The starting design was a 91-residue minibinder set against a DUF4178 domain-containing protein from Mycobacterium.

Target: MRGSVTFREGPFVWWEHLLEGGDQPIWFSVEEDDGRLELAMWITRKDVPLRPGDPYVVDGAMFHETERGRASYTTEGTTGLPAGGEMEFVDCTNEDETVLLSFERWAPDMPWEVSTGKAVSPGELTVYAAPPPSPA

Starting binder: GFIDIDGFDDDNSFTYSDPDDGFDVKVYLLPLPDIYLLIVIVIDKDGNIVGNVFVLLDRPDAPDEVEVTVDVPGLPEPLKLRVDLRALRNR

Here is the predicted structure of the unmutated complex.
């Protein structure tokens, strides 16, 4: 099952793509910052009953909040989310910034969803940029 | 050898399940505005993600085929995948 979400906050646009559904869905986020792609893989943690403002302890690690805000969004495909609207987010990271924690609320009457994630490091990414023209 | 990826499901995904070692290889292709993002995830028999690879491809110049190597702890050799991107031009 596949879907995607486009987010807008002021001049900023980013995406989250649903790769895999089920009990703990897998998402992939794409954001451009200063001309660089920032990529992360996420798991929706339906087993984690935390909300913003709780002590942020997940899998034995402690997290601190780095950002929060609101964004407008639209969806494509089958995401299980509203077709669009305004959402709230709270982003967190652990002490050494190796694991991400995010809270997202897709409508005021919906519960917070919790996700854990990891940024894609440069060593995990292969880039084929500007390959030679085909008729070489 | 290679694991050949020459067909994607309607959601731009493919799953290979190894019958002997019980791992799954899940491959996703995300068509972004100017690039394809190829995502490879290896899941062991217990459901843990034990390997991953991410490949950015320039969308107008993407090659017809990409070879991807994924290191998986516990396997004697890295997994080698051969991904045919031509099939996605029809989607």
């Amino acid at each position: 099952m596949r879907g995607s979400v486009t987010f807008r906050e002021g001049p900023f646009v980013w995406w989250e793509h649903l790769l895999e559904g089920g009990d703990q869905p897998i998402w992939f986020s794409v954001e451009e910052d200063d001309g660089r792609l920032e990529l992360a893989m996420w798991i929706t943690r339906k087993d984690v009953p935390l909300r913003p403002g709780d002590p942020y302890v997940v899998d034995g690690a402690m997290f601190h909040e780095t950002e929060r805000g609101r964004a407008s969004y639209t969806t494509e495909g089958t995401t299980g989310l509203p077709a669009g609207g305004e959402m709230e987010f709270v982003d967190c990271t652990n002490e050494d910034e190796t694991v991400l924690l995010s809270f997202e609320r897709w409508a005021p009457d919906m519960p917070w969803e919790v996700s854990t994630g990891k940024a894609v490091s440069p060593g995990e990414l292969t880039v084929y940029a500007a390959p030679p023209p085909s008729p070489a | 050898g290679f694991i050949d990826i020459d067909g994607f499901d309607d959601d731009n995904s493919f799953t290979y399940s190894d019958p002997d070692d019980g791992f799954d290889v899940k491959v996703y292709l995300l068509p972004l505005p100017d690039i394809y993002l190829l995502i490879v995830i290896v899941i062991d028999k217990d459901g843990n993600i034990v390997g991953n690879v991410f490949v950015l491809l320039d969308r107008p110049d993407a090659p017809d085929e990409v070879e991807v190597t994924v290191d998986v702890p516990g396997l004697p050799e890295p997994l080698k995948l051969r991904v045919d991107l031509r099939a996605l031009r029809n989607r």

The binder's fifth strand paired with the target's backbone at T126 and Y128. Binder L37, I39 and F54 gathered around the target's F28, while binder K26 and Y28 held the target's E20 by a salt bridge and a hydrogen bond. All structures and binding outcomes here were computed predictions, not measurements. Each candidate carried swaps in the binder and was compared with the baseline, the best design up to that point.

## Candidate 1: I5V, I35F, N52E

I5, in the first strand, had no steady target contact. I35 grazed the target's L37, and N52 grazed its E124. Against the starting design, these swaps likely won on binding by a wide margin, and they became the baseline. V5 and F35 added no contacts, but E52 formed a salt bridge with the target's K118, despite the like-charged E124 nearby. That bridge was a plausible contributor, though no swap was tested alone.

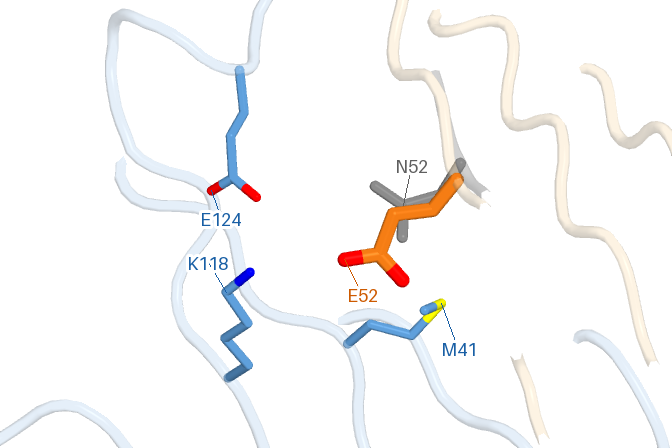
N52E near target M41, K118 and E124, with the old side chain gray, the new one orange and target residues blue. Here and below, any dashes link polar atoms that lie close in one sampled model; the text counts only contacts that most of the models share.

## Candidate 2: L56F

L56, in the fifth strand, lay against the target's L37, L125 and V127. With L56F introduced, binding was predicted to weaken, and the baseline stood. F56 kept the backbone pairing but lost the target's L125, suggesting that the rigid ring fitted this hydrophobic patch less well than leucine.

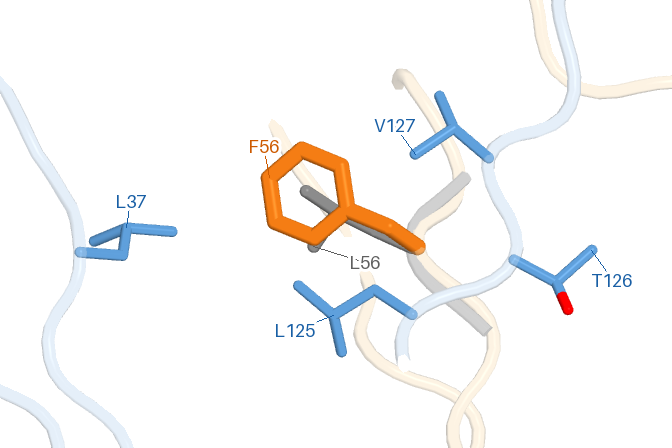
L56F with target L37, L125, T126 and V127.

## Candidate 3: F54L, L56F, D71F

F54 touched the target's F28, M41 and V120, L56 filled the neighboring patch, and loop residue D71 had no steady contact. These swaps yielded a binder expected to grip far less firmly, so none was kept. No reliable pose emerged. Altering two anchors on the pairing strand may have been too much, but their shares could not be separated from that of D71F.

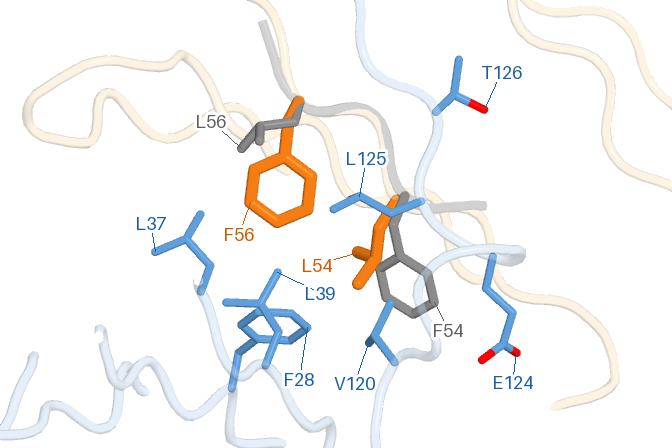
F54L and L56F, laid onto the earlier pose, with target F28, L37, V120 and L125.

## Candidate 4: D11F, E52W, F54Y

Loop residue D11 met the target's M1 by packing and a backbone hydrogen bond, E52 bridged to its K118, and F54 sat against its F28, M41 and V120. Against the baseline, this set likely lost heavily on binding and was dropped. The complex could not be placed with confidence. Removing the bridging charge or bringing a hydroxyl into a hydrophobic site could each have contributed.

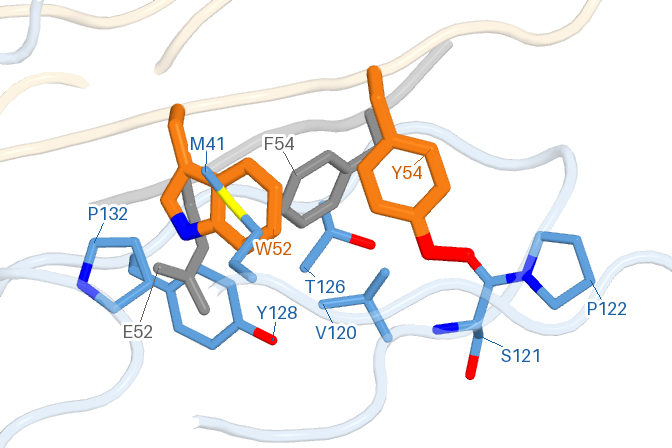
F54Y and E52W with target M41, V120, P122 and T126.

## Candidate 5: L32H

L32, in the loop after the third strand, touched only the target's V30. Once L32H was introduced, predicted binding improved, and this became the baseline. H32 kept that contact, reached the target's W15 and hydrogen-bonded to its H17, while binder L30 settled against target L19. A ring able both to pack and to hydrogen-bond probably suited this partly polar surface.

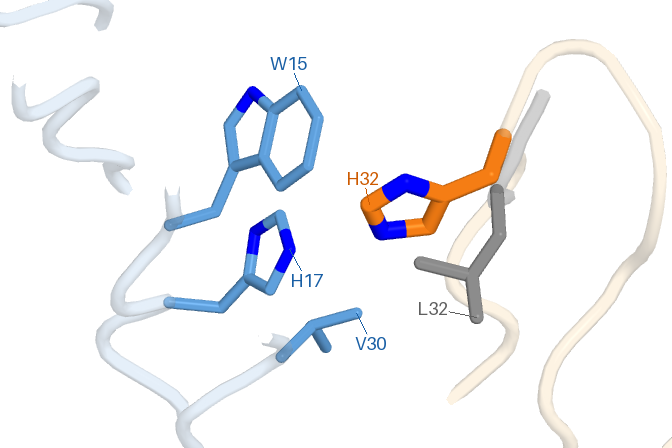
L32H with target W15, H17 and V30.

## Candidate 6: L30A, I39F, L56I

Loop residue L30 covered the target's H17, L19 and F28, and I39, in the fourth strand, shared the last two. L56 lay on the target's L37, L125 and V127. The swaps gave a binder with a much looser predicted grip, and were discarded. A30 kept only target H17 and I56 only target L37. F39 reached more residues, but the pose shifted and binder K26 and Y28 lost their side-chain bonds to target E20. The larger ring apparently could not offset these losses.

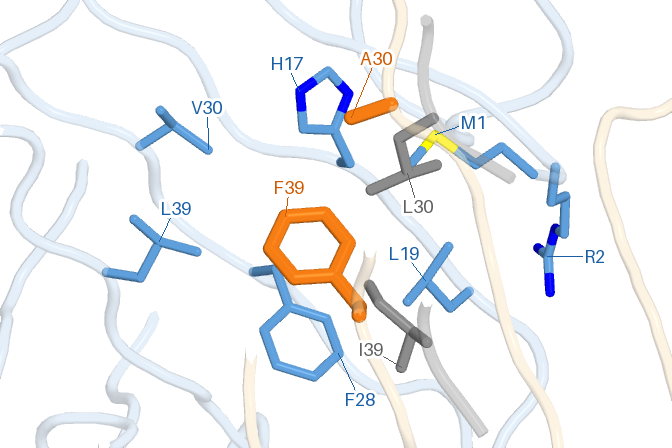
I39F and L30A with target H17, L19, F28 and V30.

## Candidate 7: D71F

D71 sat in a loop with no steady hold on the target. Against the baseline, D71F likely lost on binding and was not retained. F71 found no partner either, and binder L30 slipped off target L19. The contacts did not explain how this swap acted.

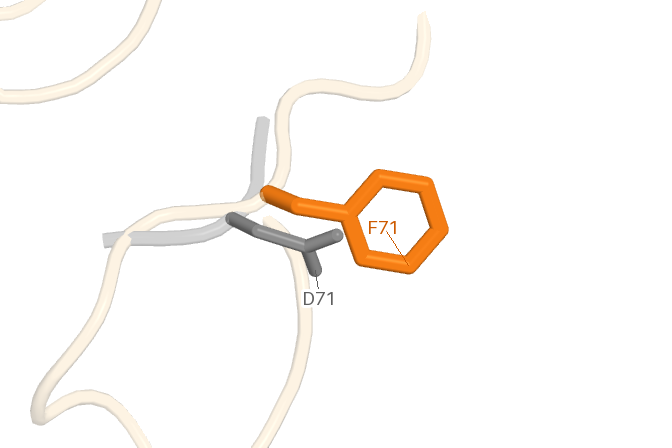
D71F, with no target residue close enough to draw.

## Candidate 8: F54H, V66I

F54 rested on the target's F28, M41 and V120, and V66, in the sixth strand, on its Y128. With both swaps in place, modelled binding weakened sharply, leaving the baseline unchanged. In a shifted pose, H54 traded target M41 for L125 and lost its backbone bond to T126, while I66 only brushed the target. Histidine was plausibly too polar here, although V66I could have shared the blame.

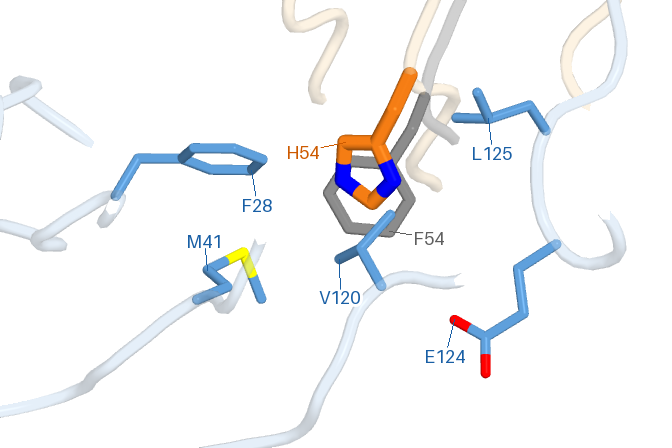
F54H with target F28, M41, V120 and L125.

## Candidate 9: D11S, K26E, L56I

D11 now only skimmed the target's M1 and R2. K26, in the third strand, bridged to target E20, and L56 occupied its hydrophobic patch. The resulting binder was expected to hold less firmly and was set aside. The pose moved: S11 bonded to the backbone of target M1, E26 turned to target G21, and I56 left target L125 and V127. Placing an acid where lysine had paired with E20 probably hurt, as may the loosened packing.

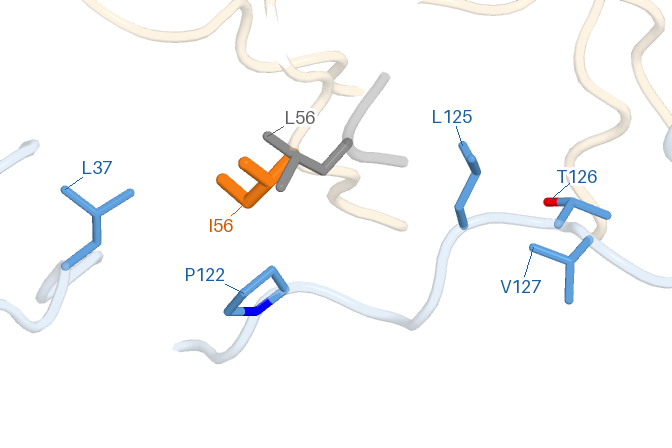
L56I with target L37, P122, L125 and V127.

## Candidate 10: Y28K

Y28, in the third strand, lay across the target's L19 and E20 and hydrogen-bonded to the latter. Against the baseline, Y28K likely lost a great deal of binding and was rejected. K28 still touched target L19, but sat near the positive R2 instead of pairing with E20, and the pose shifted. Lysine apparently could not replace tyrosine's combination of a flat ring and a hydroxyl.

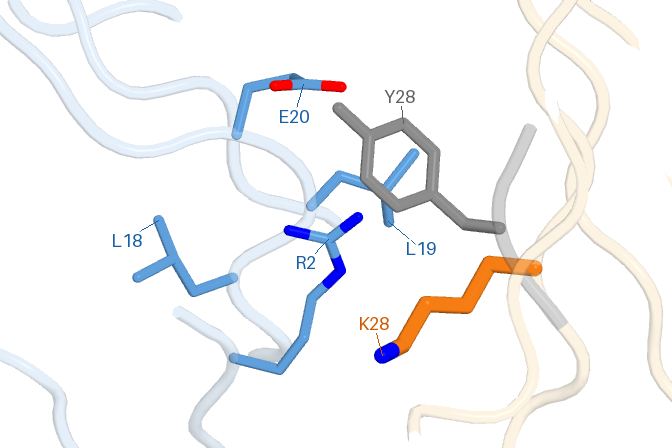
Y28K with target R2, L19 and E20.

## Candidate 11: L29H

L29, next along that strand, had no steady target contact. When L29H was introduced, computed binding weakened, so leucine stayed. H29 barely reached target M1, yet the binder moved and K26 and Y28 lost their side-chain bonds to target E20. Leucine may have helped to position this strand from within the binder.

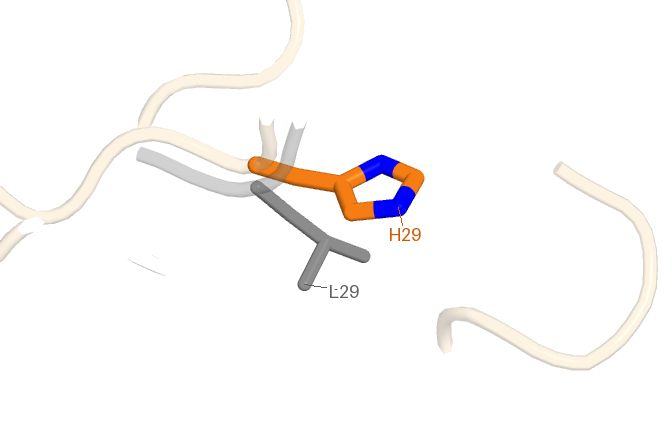
L29H, with the old binder laid onto the new pose and no target residue close enough to draw.

## Candidate 12: D11Q, L29W

D11 lightly touched the target's M1 and R2, while L29 lay outside the interface. This pair yielded a binder predicted to grip far more weakly, and neither swap was kept. Q11 gained a backbone bond to target M1 and W29 made no steady contact. The pose shifted and the same bonds to target E20 disappeared, consistent with a supporting role for L29.

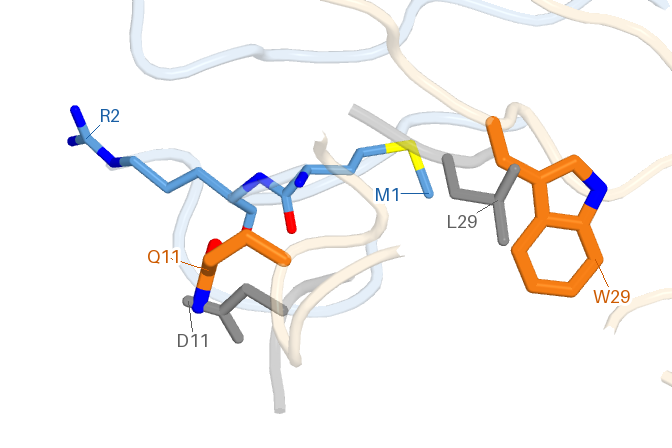
D11Q and L29W with target M1 and R2.

## Candidate 13: H32Y, E52N

H32 touched the target's W15 and V30 and bonded to its H17. In this baseline, E52 leaned on target M41 near E124, without the K118 bridge. Against the baseline, the pair likely lost badly on binding and went no further. Y32 reproduced histidine's contacts, whereas N52 left target M41 and binder Y28 lost its bond to the E20 side chain. That cast suspicion on E52N without clearing H32Y.

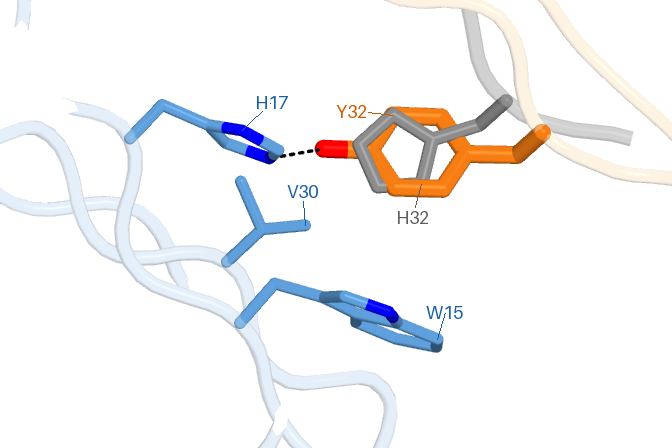
H32Y with target W15, H17 and V30.

## Candidate 14: D11M, I39P

D11 lay loosely beside the target's M1 and R2, and I39 pressed on its L19 and F28. With these swaps introduced, binding was predicted to improve, and they joined the baseline. M11 bonded to the backbone of target M1 and packed against R2, while P39 kept only target F28. In the shifted pose, binder S13 and P31 also engaged target M1, though H32 left target W15. Proline usually disrupts strands, and here it may have helped reseat the binder, but neither swap was isolated.

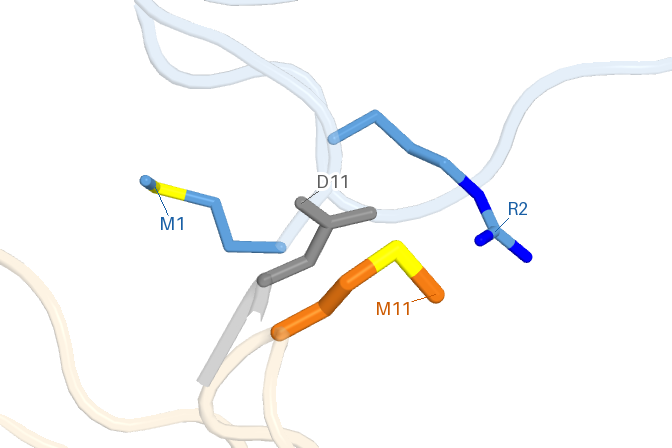
D11M with target M1 and R2.

## Candidate 15: P39F, I41L, I49T

P39 touched the target's F28, I41 grazed its I26 and M41, and loop residue I49 packed against its I26, M41 and I43. The swaps produced a binder with a far weaker expected grip, so the baseline held. F39 gained target L19 and M41, L41 remained marginal, and T49 lost steady contact. The pose shifted, breaking the side-chain bonds to target E20. Both the bulk at 39 and the loss of a hydrophobic group at 49 were plausible causes.

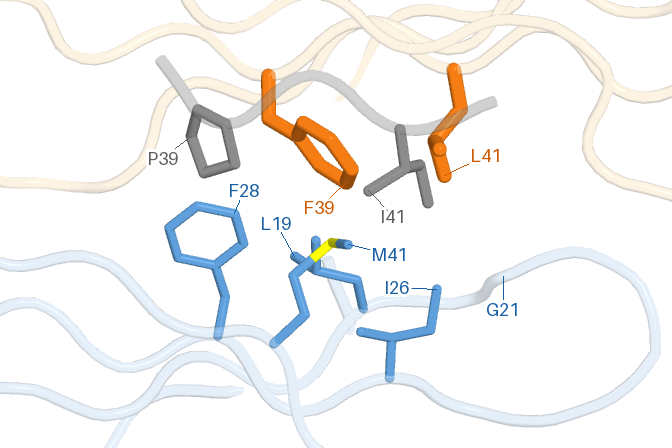
P39F and I41L with target L19, I26, F28 and M41.

## Candidate 16: L56V, P63M

L56 now rested on the target's L37, and loop residue P63 on its V127. Against the baseline, these swaps likely lost substantially on binding and were not adopted. V56 touched target P122 instead of L37, M63 kept V127, and binder K26 lost its bridge to target E20. Valine's shorter reach or the loss of proline's stiffness may have unsettled the fit.

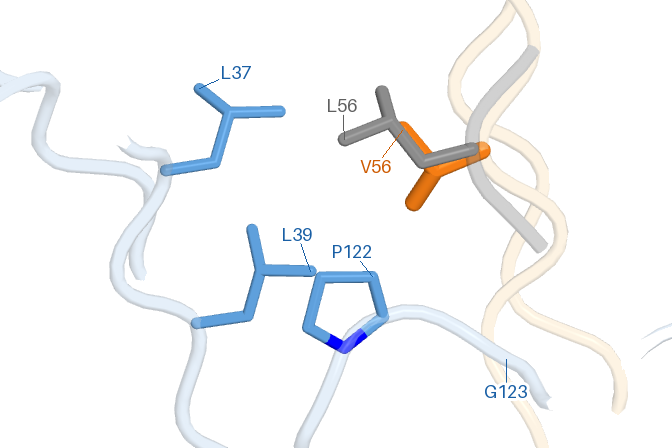
L56V with target L37, L39, P122 and G123.

## What the predictions favored

Candidate 14 was the best overall, carrying I5V, D11M, L32H, I35F, I39P and N52E. Its interface was modelled with confidence, and its predicted binding was far better than the starting design's.

Final binder: GFIDVDGFDDMNSFTYSDPDDGFDVKVYLLPHPDFYLLPVIVIDKDGNIVGEVFVLLDRPDAPDEVEVTVDVPGLPEPLKLRVDLRALRNR

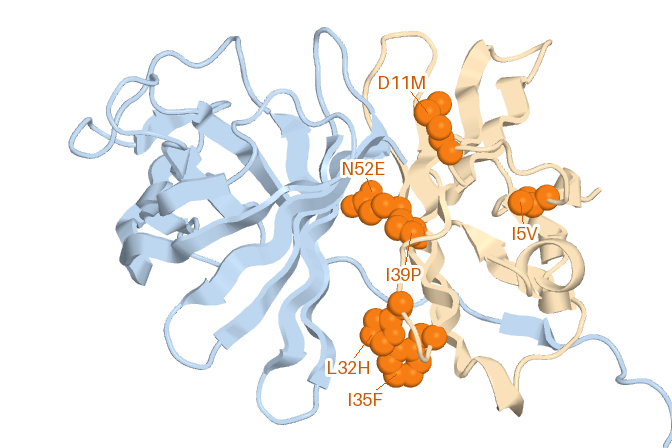
The final complex, with the target pale blue, the binder pale orange and side chains changed from the start as orange spheres.

The predictions favored hydrophobic packing bordered by polar bonds. In the final pose, binder F54, E67 and T69 paired with the target's backbone between S121 and T126, and M11 and S13 held its M1. Binder L30 and P39 covered target F28, I49 met target I26, M41 and I43, F54 lay on target L39 and V120, and L56 on target L37. At the edges, the preferred residues were lysine at binder 26 and tyrosine at 28 for target E20, and glutamate at 52 near target K118. Histidine at 32 helped when introduced, although its contacts did not persist in the final pose.

The predictions argued against replacing binder Y28, L29 or L56, and against phenylalanine at 71. Replacing F54 or putting phenylalanine at 39 also fared poorly, though only in combinations. Above all, they disfavored changes that loosened the hold on target E20, even when new contacts appeared elsewhere.